Designing a nanobody against a Mytilus temptin-like protein

The target is a temptin-like protein from Mytilus, possibly a single domain of it: MWTYSLVIVLNIQIYSCKPSYRDYIPNGYIVPNPCFSPGVWDAVGHYNPVHHTLIKNQFGVDYGSEARWSHGLCRMDSDRDNKTNGEELGDPNCDWFTGEIPTVKPIGHPGICEPVGSPWCIREQGFTCNDLENSANLKP

The starting nanobody: QVQLVETGGGLVQPGGSLRLSCTASGFDFSRRIMTWYRQAPGKQRELVAVIDRNGSNTNYTDSVRGRFTISRDNTKNMVYLQMNSLKPEDTAVYYCNVFFSSSWGQGTQVTVSS

A model of the two together, with the target as the first chain:
């Protein structure tokens, strides 16, 4: 059982060696979906929870510029909802690094202004949860 | 209320070029992501290009990548589509839009034919 389990784990890691940047941000696999509780948003840098959209949200853009989960990226408020990316992803002190188990749960999505549809977030990003439901149309 | 006016379409031979313009009003243009779509007869409307709020990030569908260029002028509330190396399959009505908007202009006809 244990030898079999080790082989399976090694194969899984080799198979996913690119580039889910979810591995390189805190709580990347449990980012809350701002429109469907208790849903998750796997494509964190995109405007659809599952599909890569033709254009990235601002967190996806900022991650690309920083190239990693840096102190700079962690302290940015990419979606301009008055919470830093670190506060939303459960790294409020910007001291998480890749491979650690985060000690704080995520409270929001760093690339989607929350609450979606609030007067502030409509002004900042211009869409509603119904609009996000249709975002799969933005695939390449 | 969102208003979008597309211009610059016309008849052009294969390999030719056209520049489409879109004048936008009724919203805070400089804060919105802008898009171009096209619709050929009997086909669904398809996304062609997208540009972010400040113009620094763009993307295109594969069929036009390298031939079309989206740009914007936030001082004039205008979006442009430069179309080079036009092919008959680019024949369509072209629409600009605000990202996520369901409001559409009349579009501008592009016809690529010998």
């Amino acid at each position: 059982m244990w030898t079999y389990s080790l082989v399976i784990v090694l194969n899984i890691q080799i198979y996913s060696c690119k580039p889910s940047y979810r591995d390189y941000i805190p709580n990347g696999y449990i980012v809350p979906n701002p429109c469907f509780s208790p849903g998750v948003w796997d494509a964190v840098g995109h405007y659809n929870p599952v599909h890569h959209t033709l254009i990235k949200n601002q967190f996806g853009v900022d991650y690309g510029s920083e190239a990693r989960w840096s102190h700079g990226l962690c302290r940015m408020d990419s979606d301009r909802d008055n919470k830093t990316n670190g506060e939303e992803l459960g790294d409020p002190n910007c001291d998480w690094f890749t491979g650690e188990i985060p000690t704080v749960k995520p409270i929001g999505h760093p690339g989607i202004c929350e609450p979606v549809g609030s007067p502030w977030c409509i002004r900042e990003q211009g869409f509603t949860c119904n609009d996000l439901e249709n975002s799969a149309n933005l695939k390449p | 209320q969102v208003q979008l006016v597309e211009t610059g379409g016309g008849l052009v031979q294969p390999g030719g070029s056209l520049r489409l313009s879109c004048t936008a009003s009724g919203f805070d243009f400089s804060r919105r992501i802008m898009t171009w779509y096209r619709q050929a007869p009997g086909k669904q409307r398809e996304l062609v290009a997208v540009i972010d709020r400040n113009g620094s990030n763009t993307n295109y569908t594969d069929s036009v990548r390298g031939r079309f260029t989206i740009s914007r002028d936030n001082t004039k509330n205008m979006v442009y589509l430069q179309m080079n190396s036009l092919k008959p399959e680019d024949t369509a009505v072209y629409y600009c839009n605000v990202f996520f908007s369901s409001s559409w202009g009349q579009g501008t006809q592009v016809t690529v034919s010998s």

The site combines an oily patch around the target's Tyr47, Leu54 and Ile55, a second around Phe127 and Leu132, and a polar edge that includes Arg80, Arg123 and Glu124. The starting binder meets it with all three CDR loops and framework residue Leu47. Numbering runs sequentially along each chain and follows no antibody scheme. Every replacement is in the binder, and the residues it touches are the target's.

All structures and binding effects here are computed predictions, and none is a measurement. Each mutant is built on and compared with the current lead, initially the starting nanobody.

1. Problem: What happens when CDR2 takes Val50Gln, Ile51Glu, Asp52Phe and Asn57Tyr? Val50 rests against the target's Leu54 and Ile55. The other three graze Ile55, and Asn57 also brushes Val61. Solution: The mutant comes out far behind in the prediction, with no reliable bound structure. Glutamine may be too polar for the oily patch, and position 51 usually points into a nanobody's core, where charge is costly.

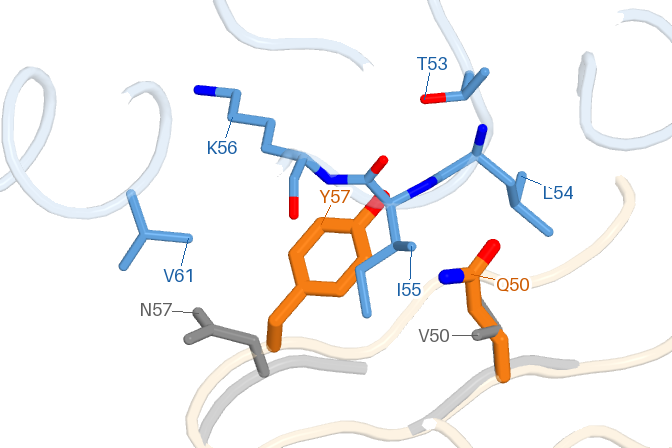
Val50Gln and Asn57Tyr, overlaid on the earlier pose near target Leu54, Ile55 and Val61, with old side chains gray, new ones orange and target residues blue. Dashes in these pictures mark polar contacts in a single prediction; the description keeps to bonds found in a majority of the models.

2. Problem: How do Ile33Pro, Asn59Ser, Phe99Trp and Phe100Pro fare? Ile33 and both phenylalanines touch the target's Tyr47, Phe100 also covers Phe127 and Leu132, and Asn59 hydrogen-bonds to the Leu54 backbone. Solution: Predicted affinity is lower, and the binding mode is uncertain. Two prolines could distort the loops, one of them also removing a widely connected ring.

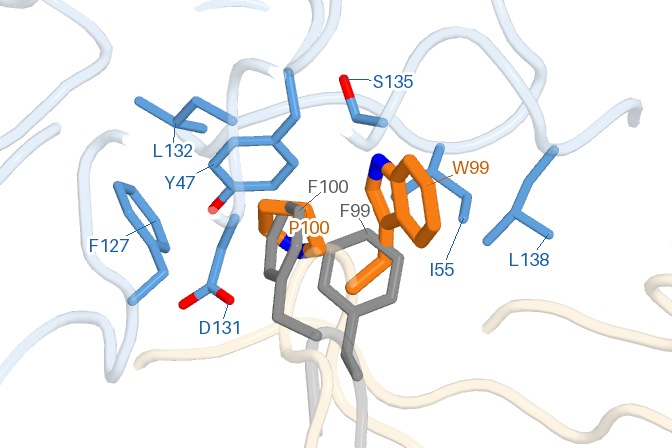
Phe100Pro and Phe99Trp beside target Tyr47, Ile55 and Phe127.

3. Problem: What comes of Arg32Thr, Ile33Trp, Val50Leu and Phe99Tyr? Arg32 hydrogen-bonds to the target's Gly126 backbone, while the others line the patch of Tyr47, Leu54 and Ile55. Solution: Predicted affinity decreases sharply, and no trustworthy pose emerges. Three larger side chains may crowd that patch, and threonine lacks arginine's reach.

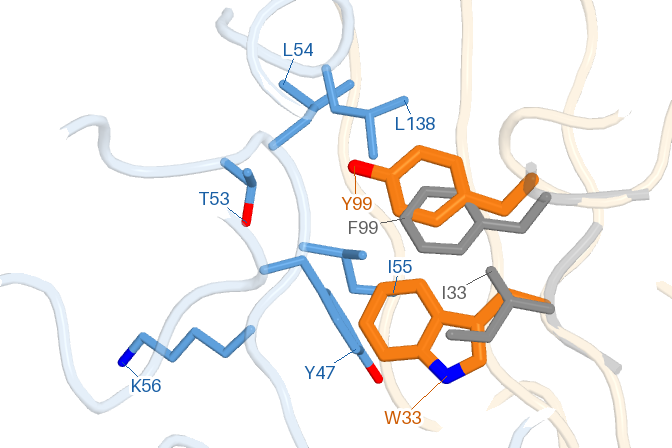
Phe99Tyr and Ile33Trp, overlaid on the earlier pose near target Tyr47 and Ile55.

4. Problem: What is the effect of Asp52Tyr, Asn59Leu, Phe99Asp and Phe100Asn? Asp52 skims the target's Ile55, Asn59 bonds to Leu54, and the phenylalanines share Tyr47 and Leu138. Solution: The combination is computed to be unfavorable, and its placement is unclear. Two small polar groups probably cover the oily surface poorly, which could mask any effect of the other replacements.

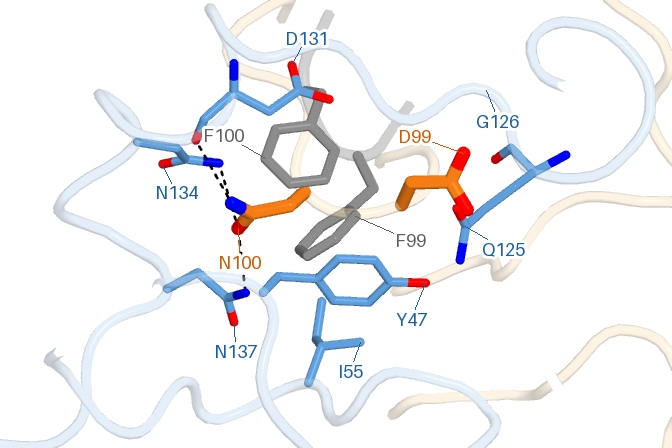
Phe100Asn and Phe99Asp with target Tyr47, Ile55 and Asp131.

5. Problem: How does CDR1 respond to Arg32Lys and Ile33Lys? The old residues contact the target's Gly126 and Tyr47, respectively. Solution: The pair is predicted to diminish binding greatly, leaving no dependable pose. Lysine keeps arginine's charge but loses its broad hydrogen-bonding head, and at position 33 it brings charge to an oily contact. Either could be responsible.

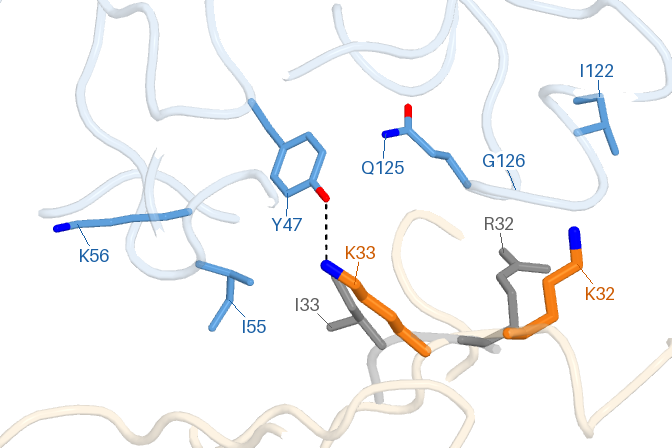
Arg32Lys and Ile33Lys near target Tyr47, Gln125 and Gly126.

6. Problem: What do Arg53Asn and Phe100Asp do together? Arg53 bonds to the target's Glu124 backbone and lies near the like-charged Arg80. Phe100 touches Phe127, Asp131 and Leu132, among others. Solution: Predicted affinity is much lower, and the complex is poorly defined. Aspartate would plausibly both strip away packing and repel Asp131.

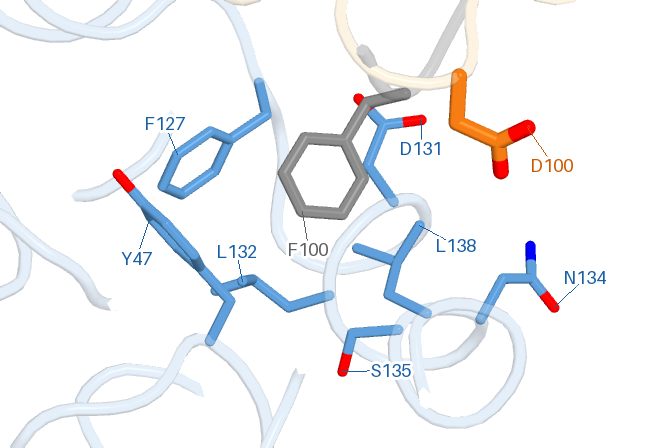
Phe100Asp, overlaid on the earlier pose beside target Phe127, Asp131 and Leu132.

7. Problem: How do the aromatic replacements Arg32Tyr and Arg53Trp compare? The arginines bond to the target's backbone at Gly126 and Glu124, respectively. Solution: This mutant comes out behind in the prediction and has no convincing pose. Stiff rings may struggle to reach backbone oxygens that a flexible arginine finds easily.

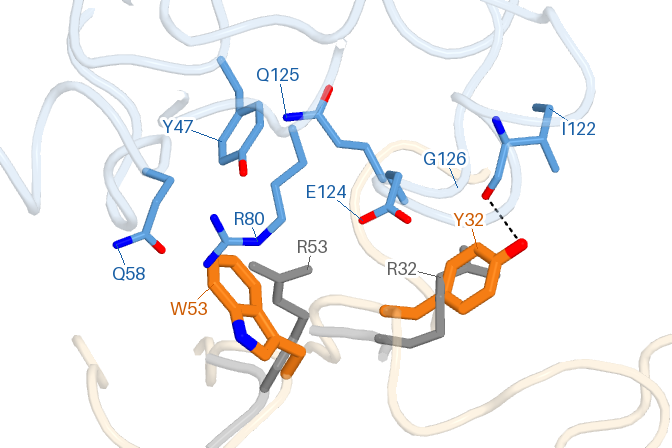
Arg53Trp and Arg32Tyr with target Arg80, Glu124 and Gly126.

8. Problem: What follows from Arg31Pro, Ile51Leu, Phe99Leu and Phe100Arg? Arg31 forms a salt bridge with the target's Glu124, Ile51 grazes Ile55, and both phenylalanines lean on Tyr47. Solution: The set is computed to be strongly unfavorable, without a settled binding mode. Losing both CDR3 rings is a plausible cause, though proline could also strain CDR1.

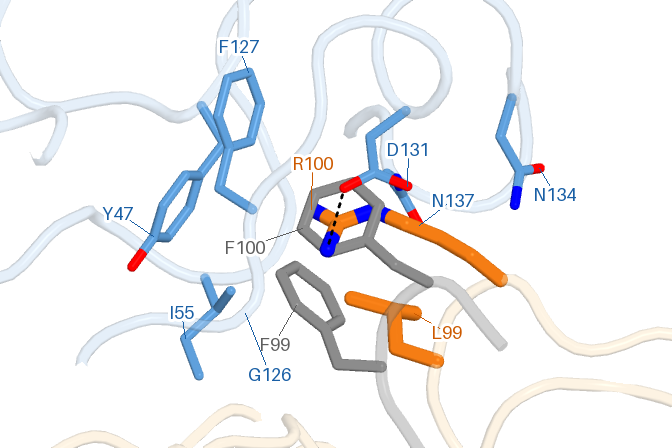
Phe100Arg and Phe99Leu near target Tyr47, Phe127 and Asp131.

9. Problem: Where do Arg31Ser and Phe100Trp leave the design? Arg31 pairs with the target's Glu124 while sitting close to Arg80, and Phe100 nestles among Tyr47, Phe127 and Leu132. Solution: Predicted affinity decreases, and the pose is doubtful. Tryptophan may be too bulky here, but its effect cannot be separated from the loss of the salt bridge.

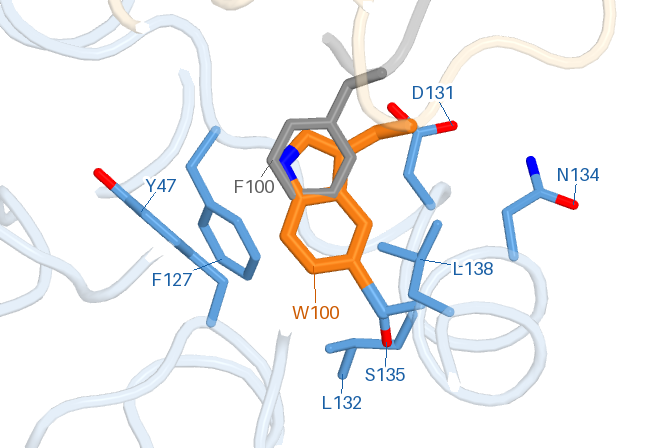
Phe100Trp among target Tyr47, Phe127 and Leu132.

10. Problem: What about Asn59Thr with Phe100His? Asn59 bonds to the target's Leu54 backbone, and Phe100 lies against Tyr47, Phe127 and Leu132. Solution: The prediction puts this mutant far behind, with no firm placement. Histidine is a more polar ring, which suggests that flat shape alone may not satisfy this patch.

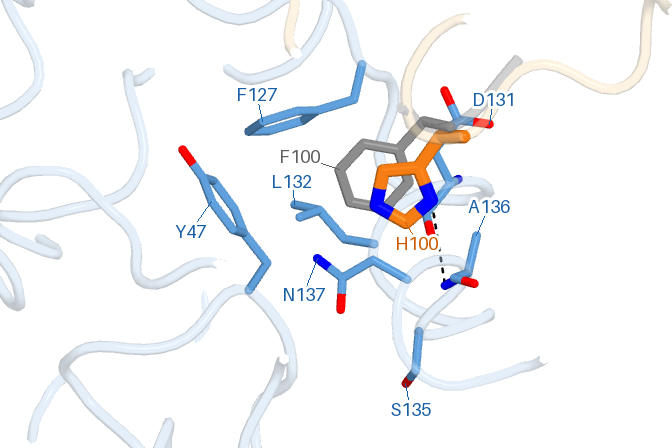
Phe100His next to target Tyr47, Phe127 and Asp131.

11. Problem: How do Arg32Phe, Val50Ile, Arg53Asp and Phe99Ile play out? The arginines bond to the target's Gly126 and Glu124, while Val50 and Phe99 both touch Ile55. Solution: Predicted affinity is far lower, and no credible complex forms. Removing two backbone hydrogen bonds while reshaping the oily contact offers several possible causes.

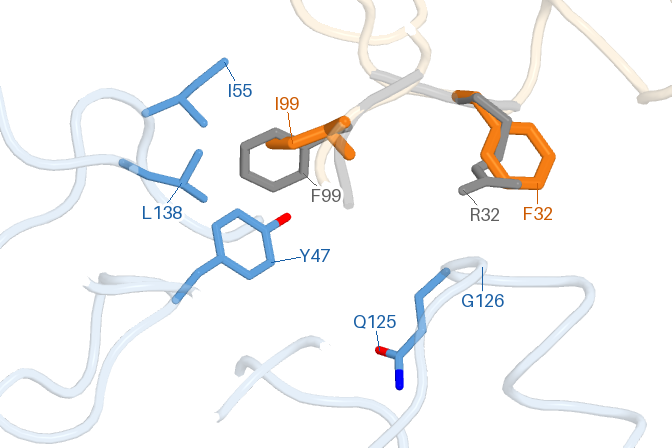
Arg32Phe and Phe99Ile, overlaid on the earlier pose near target Tyr47, Ile55 and Gly126.

12. Problem: What results from Asn59Arg and Phe100Asp? Asn59 holds the target's Leu54 backbone, and Phe100 spans Tyr47, Phe127, Asp131 and Leu132. Solution: These replacements are predicted to diminish binding severely, and the pose is unresolved. Asp100 has now fared badly with two different partners, strengthening the suspicion that acid is unwelcome beside Asp131.

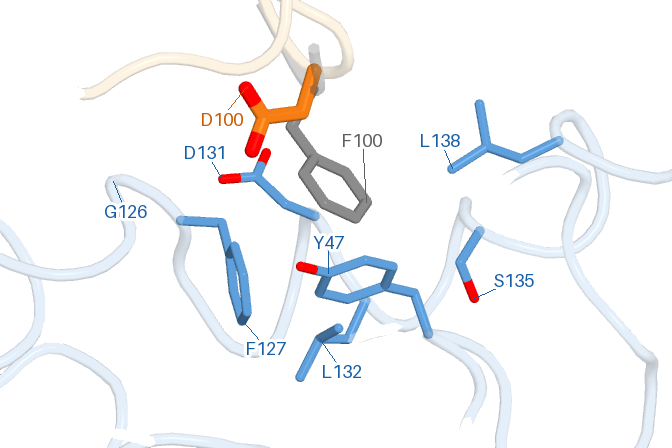
Phe100Asp, overlaid on the earlier pose among target Tyr47, Asp131 and Leu132.

13. Problem: What changes with Asp52Tyr and Ser56Arg? Asp52 only brushes the target's Ile55, and Ser56 has no lasting contact. Solution: Predicted affinity increases greatly, and this mutant becomes the current lead. Tyr52 hydrogen-bonds to the target's Lys56 backbone and rests on Val61, while Arg56 finds no steady partner. The binder shifts: its Asp28 meets Arg123, its Arg32 moves its bond from Gly126 to Gln125, and its Arg53 and Asn59 lose their backbone bonds. Tyrosine's reach and oily ring offer the likeliest explanation, although it is not tested alone, and it did not rescue mutant 4, which lacked both CDR3 rings.

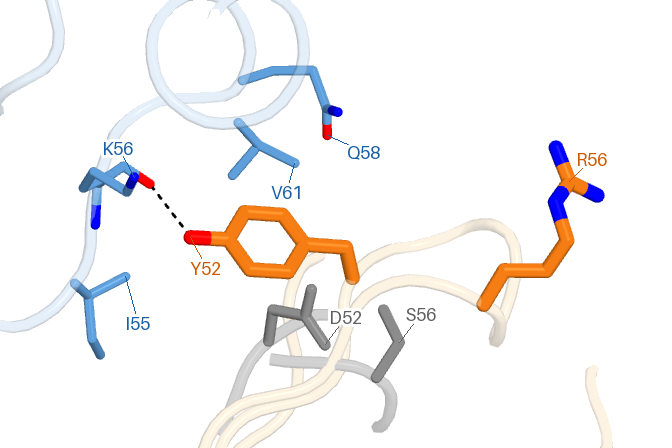
Asp52Tyr and Ser56Arg near target Ile55, Lys56 and Val61.

14. Problem: How does the current lead take Arg31Tyr and Arg53Asp? Arg31 forms a salt bridge with the target's Glu124 close to Arg123, and Arg53 lies against the like-charged Arg80. Solution: The pair is computed to be unfavorable. Asp53 gains a salt bridge to Arg80, and Tyr31 touches Glu124 and bonds to Arg80 through its backbone. The Glu124 salt bridge and the binder's Arg32 contact with Gly126 disappear. Those losses may outweigh the attractive new charge pair, but the contacts do not settle it.

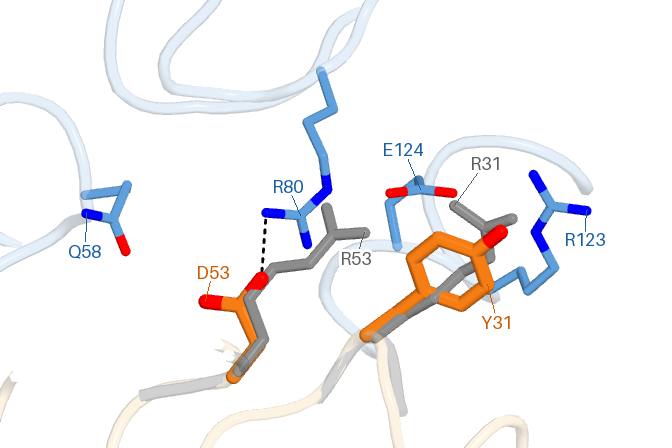
Arg31Tyr and Arg53Asp with target Arg80, Arg123 and Glu124.

15. Problem: What is the result of Asn57Asp and Phe100Leu? The binder's Asn57 touches the target's Val61, and Phe100 contacts Tyr47, Phe127, Asp131 and Leu132. Solution: The mutant comes out ahead in the prediction, and both replacements carry forward. Asp57 keeps Val61 and adds a hydrogen bond to the target's Gln58, despite the nearby negative Asp62. Leu100 retains only Phe127. The binder's Arg32 trades its Gln125 bond for the Ile122 and Arg123 backbones, and its Asp28 leaves Arg123. The new hydrogen bonds may compensate for a smaller but still oily residue at position 100.

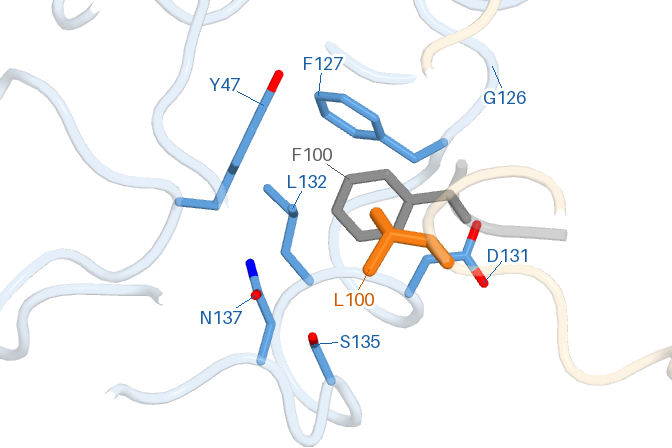
Phe100Leu beside target Tyr47, Phe127 and Leu132.

16. Problem: What happens with Arg32Ala and Phe99Asn? Arg32 bonds to the target's Ile122 and Arg123 backbones, and Phe99 touches Tyr47, Ile55 and Asn137. Solution: Predicted affinity decreases steeply, and the pose is no longer reliable. The binder probably loses a polar anchor and an oily one at once.

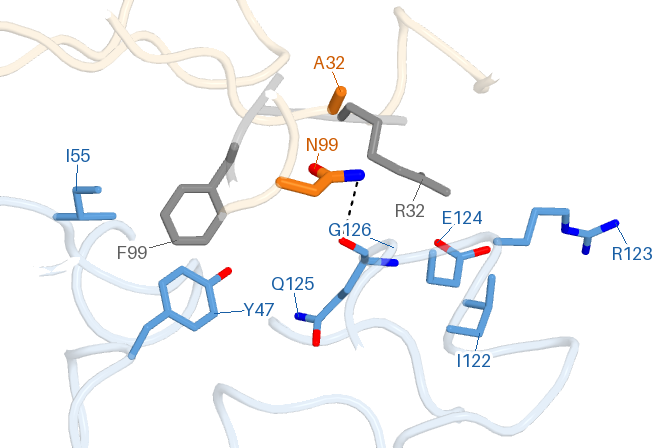
Phe99Asn and Arg32Ala near target Tyr47, Ile55, Ile122 and Arg123.

17. Problem: How do Tyr52Arg and Arg53Lys perform? Tyr52 bonds to the target's Lys56 backbone and covers Val61, while Arg53 touches Arg80 and now forms a salt bridge with Glu124. Solution: Predicted affinity is much lower, so the current lead stays. Arg52 keeps the backbone bond but exchanges Val61 for Ile55, and Lys53 makes no steady contact. The binder shifts, its Arg32 and Asn59 returning to their starting hydrogen bonds. The Lys56 bond alone seems insufficient, and the tyrosine ring, Arg53 or both may hold the favored pose.

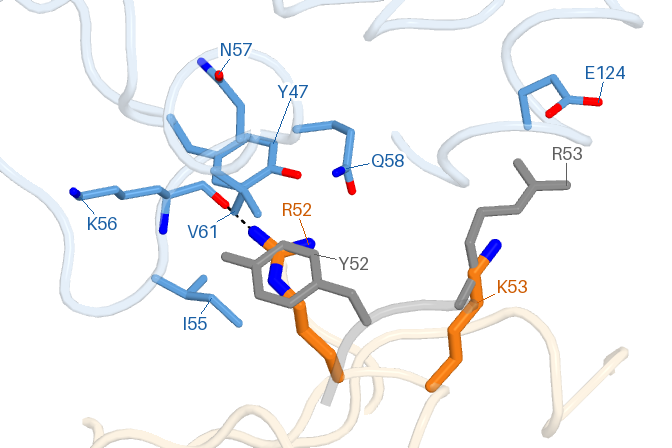
Tyr52Arg and Arg53Lys with target Ile55, Lys56, Val61 and Glu124.

18. Problem: What do Arg31Ser, Gly55Glu, Thr58Ile and Leu100Phe bring? Arg31 pairs with the target's Glu124 near the like-charged Arg123, Leu100 touches Phe127, and the binder's Gly55 and Thr58 have no stable contacts. Solution: The set is predicted to boost binding and becomes the current lead. Phe100 regains Tyr47, Asp131 and Leu132, Ser31 still touches Glu124, and Glu55 and Ile58 find no steady partners. The binder's Asp28 forms a salt bridge with Arg123, its Arg32 bonds to Gln125 again instead of Ile122 and Arg123, and its Arg53 loses the Glu124 salt bridge. Restored packing and less repulsion near Arg123 could explain the gain, although Ser31 also appeared, with Trp100, in the unfavorable mutant 9.

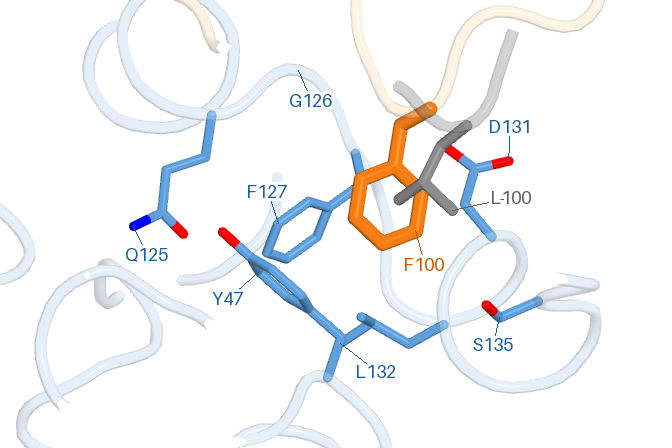
Leu100Phe among target Tyr47, Phe127, Asp131 and Leu132.

Mutant 18 is the best design overall, far ahead of the start in the prediction and with a confidently modelled interface. It carries Arg31Ser, Asp52Tyr, Gly55Glu, Ser56Arg, Asn57Asp and Thr58Ile.

Final sequence: QVQLVETGGGLVQPGGSLRLSCTASGFDFSSRIMTWYRQAPGKQRELVAVIYRNERDINYTDSVRGRFTISRDNTKNMVYLQMNSLKPEDTAVYYCNVFFSSSWGQGTQVTVSS

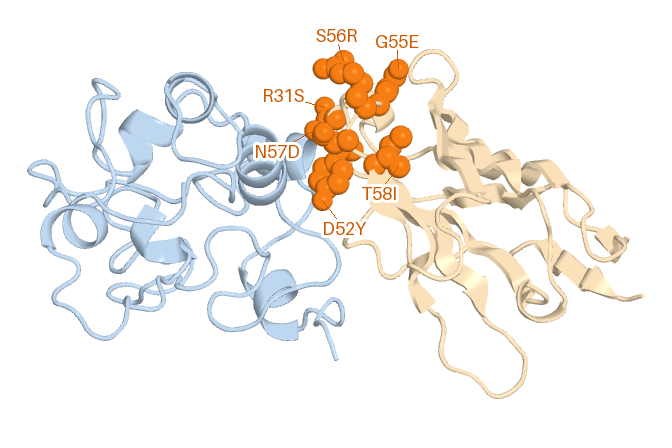
The final complex, with the target pale blue, the binder pale orange and side chains that differ from the start as orange spheres.

What does this target want? Since no replacement is tested alone, the preferences are inferences. The predictions favor an oily center, with the binder's Phe99 on the target's Tyr47 and Ile55, and its Phe100 against Tyr47, Phe127 and Leu132. Leucine appears tolerable at position 100, with fewer contacts. The binder's Ile33, Leu47 and Val50 add medium-sized oily side chains around Ile55.

Around that center, the predictions favor the binder's Tyr52 for the target's Lys56 backbone and Val61, Asp57 for Gln58, and Arg32 for the backbone near Gln125. Asp28 supplies an acid for Arg123, perhaps helped by a small, neutral Ser31. Arg53 is worth keeping despite the target's neighboring Arg80. Binder positions 55, 56 and 58 have no steady contacts, so their roles remain unclear.

The predictions argue against polar or charged side chains at binder positions 33, 50, 99 and 100, larger rings in CDR3, prolines in the contact loops, and replacing Arg32 or Arg53, even with lysine.